# Tuning a helical minibinder, step by step

The target is a VC1465 family Xer recombination activation factor from Rhodanobacteraceae: MTPKRSGKRCWYISPEGFRELRRSCPLSRQACAAYLGVSPNTVRCWEIGRSRMPWSAVRLLRLLRCGDLGALSDEWAGWTINRLGLHAPAGKTYRERDMRQWWLTCEQARLFREAYERREI

The starting design is a 64-residue minibinder: SSFDELVDFLTPILTPILRDNFEDYLREFREDDGVDDEDIEEEVRVFANILKNMKKVVYYLLSQ

Co-folded model of the target and the binder:
Amino acid sequence: MTPKRSGKRCWYISPEGFRELRRSCPLSRQACAAYLGVSPNTVRCWEIGRSRMPWSAVRLLRLLRCGDLGALSDEWAGWTINRLGLHAPAGKTYRERDMRQWWLTCEQARLFREAYERREI
Amino acid sequence: SSFDELVDFLTPILTPILRDNFEDYLREFREDDGVDDEDIEEEVRVFANILKNMKKVVYYLLSQ
């Protein structure tokens, strides 16, 4: 659900709103620019309203601020990630060892699928 | 390390979520008045850079 405007430049959040979002992560302009693959001056131009920030930059910073996967997808609303683990909306936390077990399970399934598909003619 | 393995685990999980969200957004963004080809090209470029940096993104999240 993307806001629409008849104006041309600043339709998602204000330049000041973007600066506040970056600082609340926190990220320096330099670190922010590195994640986005732009120069720090490009970030500055977004923050003073000289150019329009991309929506992808806003979404990334919202994710980085609090680990909220709802920033990526409404289907993931209420899920968060931080150093304590992956947190479900009902309050369950999947910790480091649970996530490592997930990785092994996913890797085993991928390797099985690849071997099985290679044997078909 | 076990931390690096978690990063490698979460990166392929989060990447398609972000990609699907971007594709939905981009479809609507192309239809907005006041959006030109330069705006679209910048969105695509920044998103591609985010995907290249997803490992660093996951590191940041797990460091909170």

The site is largely hydrophobic. Binder helix 1 runs from target Met99 and Trp103, past Ile81 and Leu72, to Trp55. Helix 2 runs from target Arg52 and Pro54 to Tyr35 and Leu64, hydrogen bonding to exposed backbone along the way.

All structures and binding outcomes here are computed predictions, untested by experiment. Each step mutates the current lead, the best design so far, and is judged against it.

## Step 1: E43M/Y60L

Problem: What happens when E43M/Y60L puts two nonpolar side chains on helix 2?

Solution: Predicted binding is far weaker. Glu43 hydrogen bonds to the backbone of target Trp55, and Tyr60 to that of target Cys25 and Pro26. Neither replacement side chain can do this, which may be why the variant cannot be placed reliably on the target.

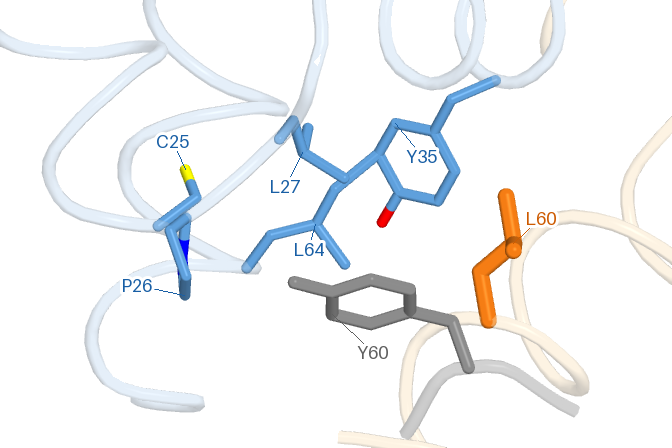
Y60L near target Cys25, Pro26 and Tyr35, with the old side chain gray, the new one orange and target residues blue. The close-ups each come from a single predicted structure, whose polar contacts are dashed; a bond that most other predictions lack is treated as absent in the text.

## Step 2: L6F/Y60R

Problem: How does L6F/Y60R fare, adding a ring to helix 1 and a charge to helix 2?

Solution: The modelled interaction gets stronger, and this becomes the current lead. Phe6 keeps leucine's contacts with target Glu96 and Met99 and adds Arg95. Arg60 loses target Leu27 but, being a long hydrogen bond donor, preserves tyrosine's backbone bonds. Either mutation could supply the gain.

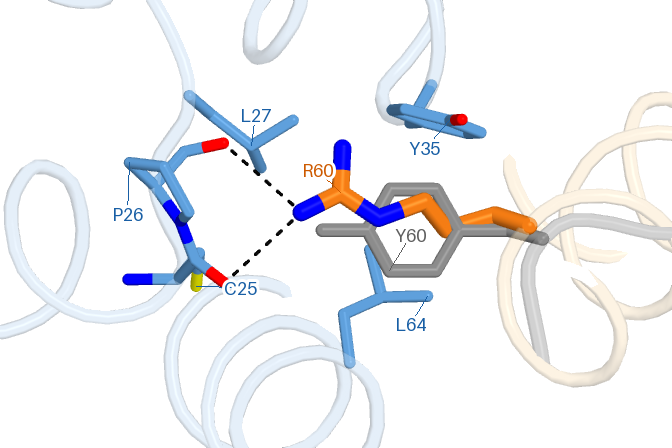
Y60R beside target Cys25, Pro26, Tyr35 and Leu64.

## Step 3: F6Y/L62E

Problem: What follows when F6Y/L62E makes both ends of the binder more polar?

Solution: The pair is predicted to impair binding severely. Tyr6 bonds to the backbone of target Leu86 but leaves Arg95, while Glu62 only grazes target Ile81, where leucine packs. A charge beside that hydrophobic residue is plausibly costly.

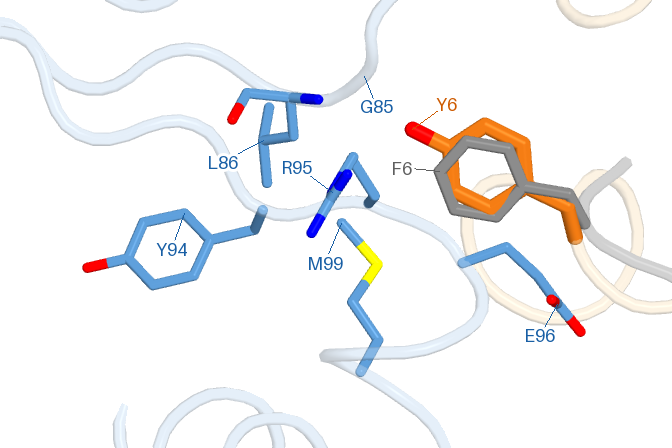
F6Y among target Leu86, Arg95, Glu96 and Met99.

## Step 4: D36E/Q64G

Problem: Does D36E/Q64G, in the connecting loop and tail, matter?

Solution: It is predicted to be neutral, so the lead stays. Neither acid at position 36 holds a target contact. Gly64 gives up hydrogen bonds to target Leu64 and Arg83, and binder Asp39 loses its salt bridge to target Arg52, suggesting these links are dispensable.

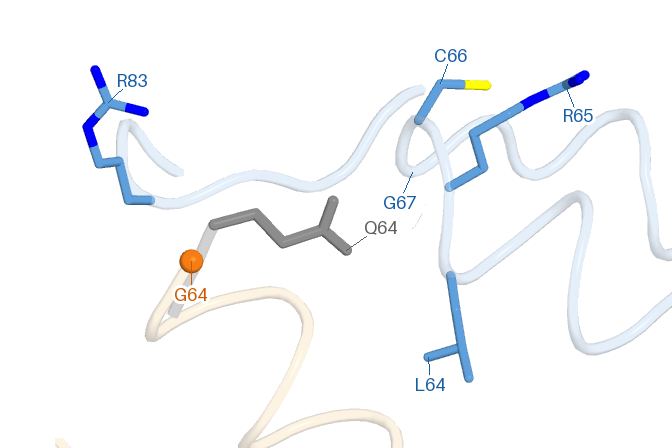
Q64G near target Leu64 and Arg83.

## Step 5: L14P/F22N

Problem: How does helix 1 respond to L14P/F22N?

Solution: Predicted binding is much weaker, with no trustworthy bound arrangement. In the lead, Leu14 rests against target Leu69 and Ile81, and Phe22 against target Trp55. Proline probably disrupts the helix, while asparagine removes a broad nonpolar surface.

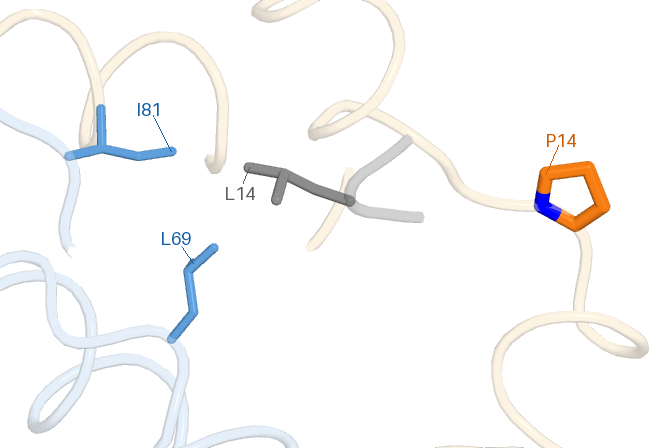
L14P overlaid on the lead's pose, beside target Leu69 and Ile81.

## Step 6: V46T/K56S

Problem: What do the two hydroxyls of V46T/K56S do on helix 2?

Solution: They are expected to hurt. Val46 touches target Leu36 and Pro54, whereas the more polar Thr46 keeps only Pro54. Ser56 sits more snugly on target Tyr35 than lysine does, apparently without compensating.

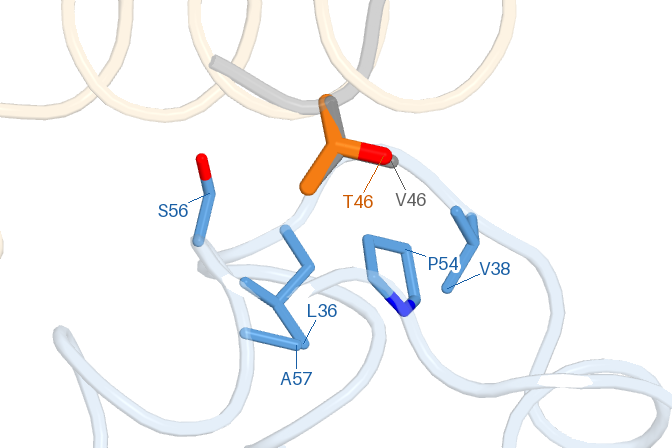
V46T near target Leu36 and Pro54.

## Step 7: F9L/V57M

Problem: What if F9L/V57M shrinks a side chain on helix 1 and lengthens one on helix 2?

Solution: The modelled interaction gets weaker. Leu9 scarcely reaches target Met99, which Phe9 leans on. Met57 retains target Tyr35 and Leu60 and adds Leu64, so the missing ring is the likelier cause.

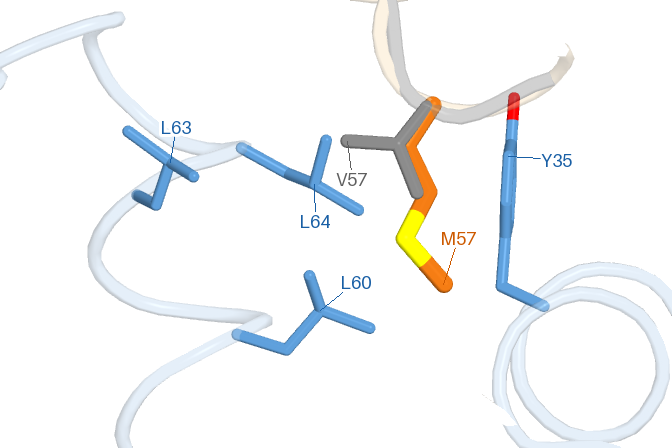
V57M among target Tyr35, Leu60 and Leu64.

## Step 8: P12E/I13L

Problem: What comes of changing neighbours in helix 1 with P12E/I13L?

Solution: Predicted binding is stronger, and both mutations join the current lead. Leu13 keeps isoleucine's contact with target Trp76 and adds Leu86, which binder Leu10 now also reaches. Position 12 has no lasting contact before or after, but replacing proline may steady the helix. The two contributions cannot be separated.

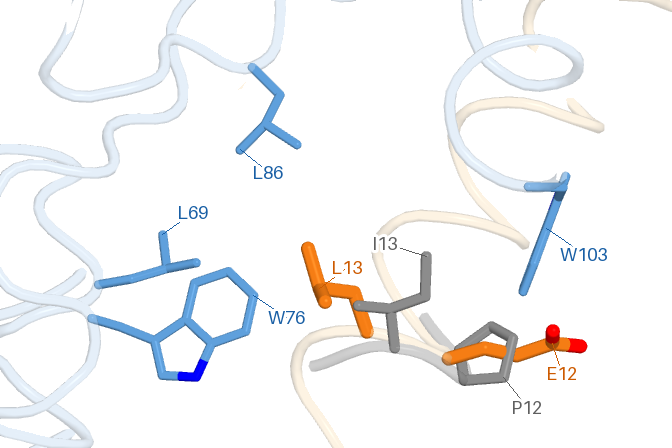
P12E/I13L with target Trp76, Leu86 and Trp103.

## Step 9: E5F/F47L

Problem: What does E5F/F47L do by adding a ring to helix 1 and taking one from helix 2?

Solution: Predicted binding is about the same, and neither mutation is kept. Phe5 loses glutamate's contact with target Met99, while position 47 merely brushes target Ser56 either way. Both positions seem peripheral.

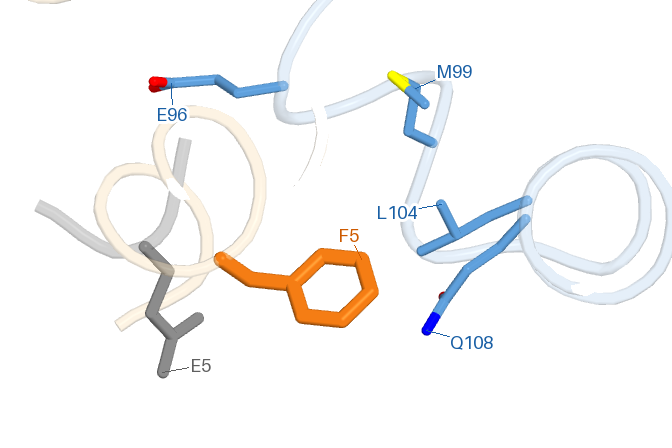
E5F near target Glu96 and Met99.

## Step 10: G34P/L62Q

Problem: How does G34P/L62Q fare, stiffening the loop and making the end of helix 2 polar?

Solution: It is predicted to be deleterious. Pro34 gains a backbone hydrogen bond to target Arg9, and Gln62 trades packing on target Ile81 for a bond to the Asn82 backbone. As in step 3, a polar residue seems a poor substitute for Leu62, though proline may contribute.

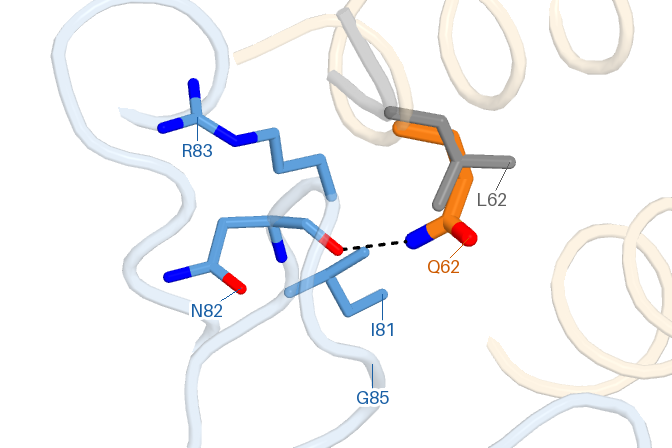
L62Q beside target Ile81 and Asn82.

## Step 11: E5M/F6L

Problem: What if E5M/F6L removes a charge and restores the original leucine early in helix 1?

Solution: The modelled interaction hardly changes, and the lead stands. Met5 touches target Met99 as glutamate does. Phe6 in this lead lies against target Gly85, Tyr94, Arg95 and Glu96, while Leu6 settles on Glu96 and Met99. The ring therefore looks optional here.

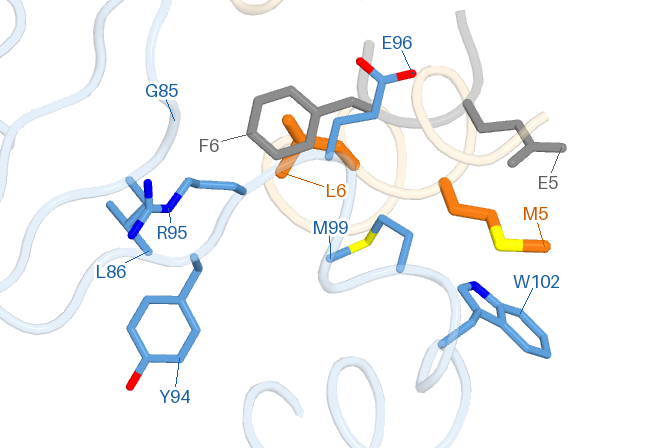
E5M/F6L among target Tyr94, Arg95, Glu96 and Met99.

## Step 12: F9N/L10W

Problem: What happens when F9N/L10W shifts aromatic bulk one place along helix 1?

Solution: It is expected to hurt badly. Phe9 now lies against target Trp102 and Trp103, and Asn9 keeps only Trp103. Trp10 adds target Leu69 and Met99 to leucine's contacts, but binder Phe6 and Leu13 each lose some of theirs. Lost aromatic packing and crowding are both plausible causes.

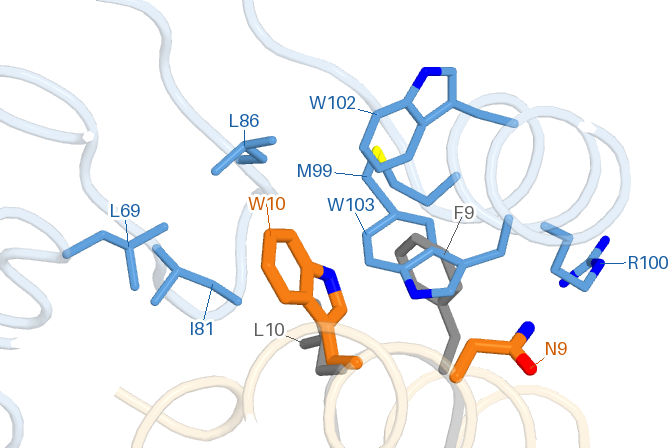
F9N/L10W with target Ile81, Leu86, Trp102 and Trp103.

## Step 13: Y25F/F47I

Problem: How does Y25F/F47I fare, removing a hydroxyl from helix 1 and a ring from helix 2?

Solution: The pair is predicted to be neutral and is not adopted. Phe25 keeps target Trp55 and adds Tyr12, and Ile47 rests more firmly on target Ser56. Binder Leu14 loses target Leu69 and Ile81, so gains and losses may cancel.

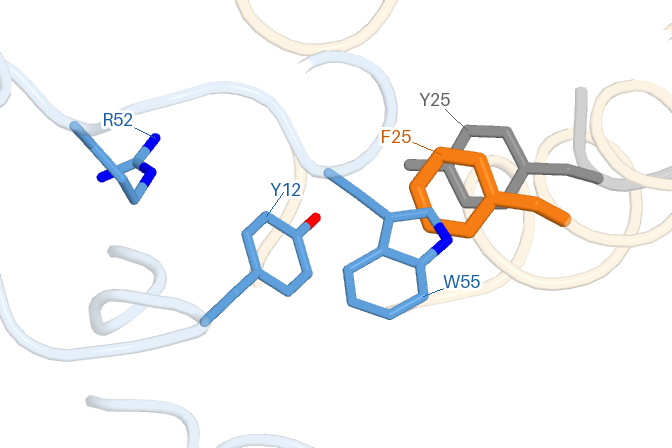
Y25F near target Tyr12 and Trp55.

## Step 14: F3L/L14F

Problem: What follows when F3L/L14F swaps two residue types within helix 1?

Solution: Predicted binding is weaker. Position 3 loses only a glancing contact with target Glu96. Phe14 keeps target Leu69 but moves from Ile81 to Leu72, and binder Leu10 and Leu13 both leave target Leu86. The larger ring may push this stretch out of place.

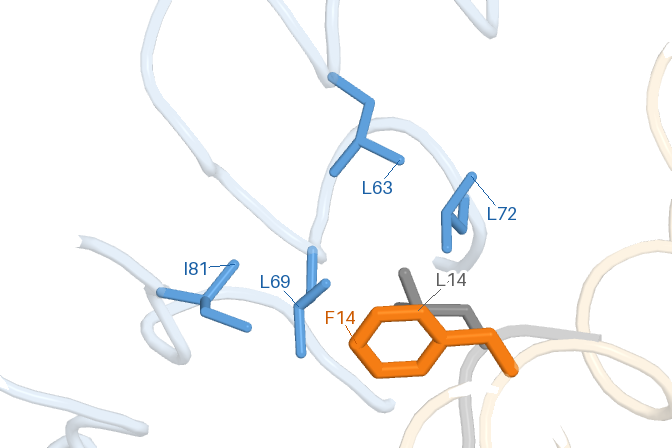
L14F among target Leu69, Leu72 and Ile81.

## Step 15: L10M/E43Q

Problem: What is the effect of L10M/E43Q, a conservative mutation in each helix?

Solution: It is predicted to impair binding. Met10 retains target Ile81 and Leu86. Gln43 keeps the backbone bond to target Trp55 but cannot form the salt bridge that Glu43 makes with target Arg52. The lost charge is a reasonable suspect, although binder Leu13 and Leu18 also lose packing.

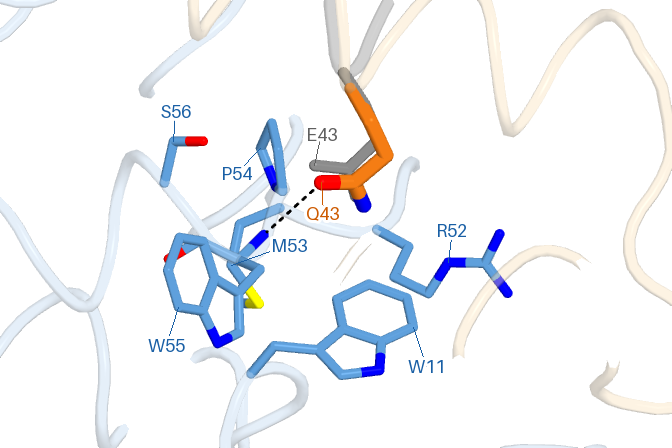
E43Q beside target Arg52, Pro54 and Trp55.

## Step 16: Y25F/D36S

Problem: What does Y25F/D36S do, pairing phenylalanine on helix 1 with serine in the loop?

Solution: Predicted binding is essentially unchanged, and the lead remains. Phe25 holds target Trp55 and adds Trp11, while Ser36, like aspartate, finds no stable partner. Together with step 13, this suggests the Tyr25 hydroxyl is unnecessary.

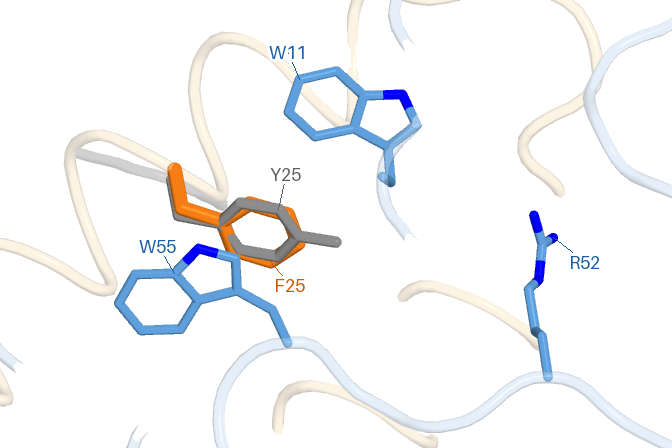
Y25F near target Trp11 and Trp55.

## Step 17: F6I/F22M

Problem: What if F6I/F22M replaces two rings on helix 1 with other hydrophobic groups?

Solution: The modelled interaction weakens. Ile6 touches target Glu96 and Met99, as the tolerated Leu6 does, and Met22 still meets target Trp55, so direct contacts explain little. Isoleucine's branching or looser packing nearby may matter, since binder Leu18 leaves target Trp55.

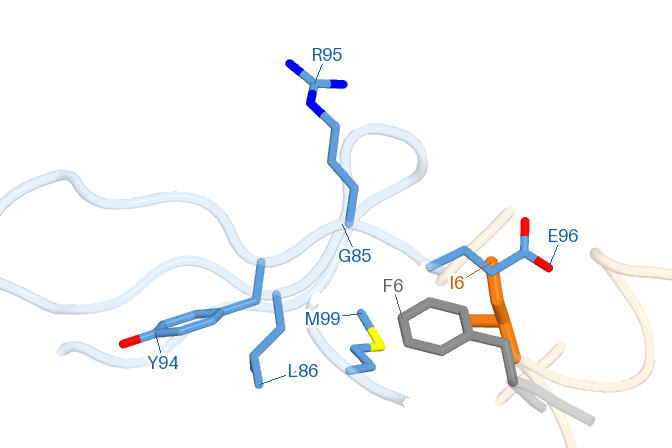
F6I among target Tyr94, Arg95, Glu96 and Met99.

## Step 18: L10I/F22V

Problem: How does helix 1 take the beta-branched residues of L10I/F22V?

Solution: They are expected to hurt. Ile10 keeps target Leu86 but loses Ile81. Val22 no longer reaches target Trp55, and binder Leu18 and Asn21 lose it too. Shorter reach and lower helix propensity could both contribute.

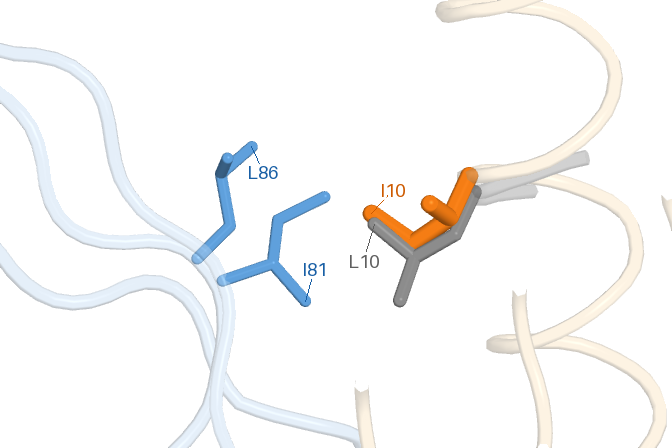
L10I beside target Ile81 and Leu86.

## The final design

The best design comes from step 8 and carries L6F/P12E/I13L/Y60R: SSFDEFVDFLTELLTPILRDNFEDYLREFREDDGVDDEDIEEEVRVFANILKNMKKVVYRLLSQ

Its predicted binding is far stronger than the starting design's, and its interface is modelled with confidence.

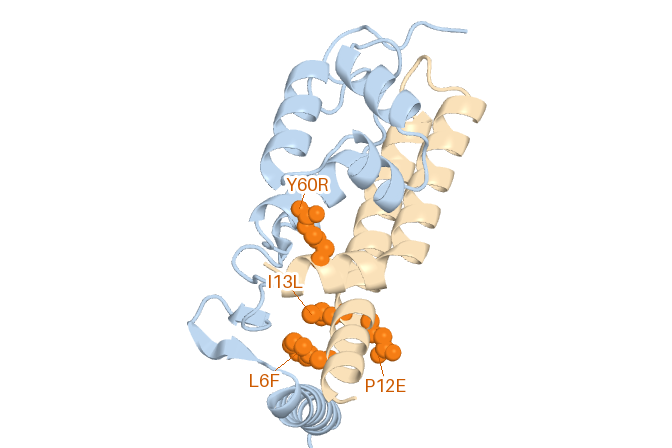
The final complex, with the target pale blue, the binder pale orange and side chains that differ from the start as orange spheres.

## What this target wants

Because mutations come in pairs, preferences at single positions are inferences. On helix 1, the predictions favor a hydrophobic face with an aromatic Phe9 against target Trp102 and Trp103, and leucines at 10, 13 and 14 over target Leu69, Trp76, Ile81 and Leu86. They also favor rings at binder positions 22 and 25 beside target Trp55, phenylalanine or leucine at position 6, and glutamate over proline at 12.

On helix 2, they favor an acidic Glu43 between target Arg52 and the Trp55 backbone, a long hydrogen bond donor at position 60 for the target Pro26 backbone, and nonpolar Val46 and Leu62. Binder Ile17, Leu18, Ile50 and Leu61 add packing, and asparagines 21, 49 and 53 bond to target backbone, though no step tests them.

The predictions argue against proline at binder position 14, extra bulk at 10 or 14, and polar replacements at 9, 22, 46 or 62. Positions 5, 36, 47 and 64 look the most open to change.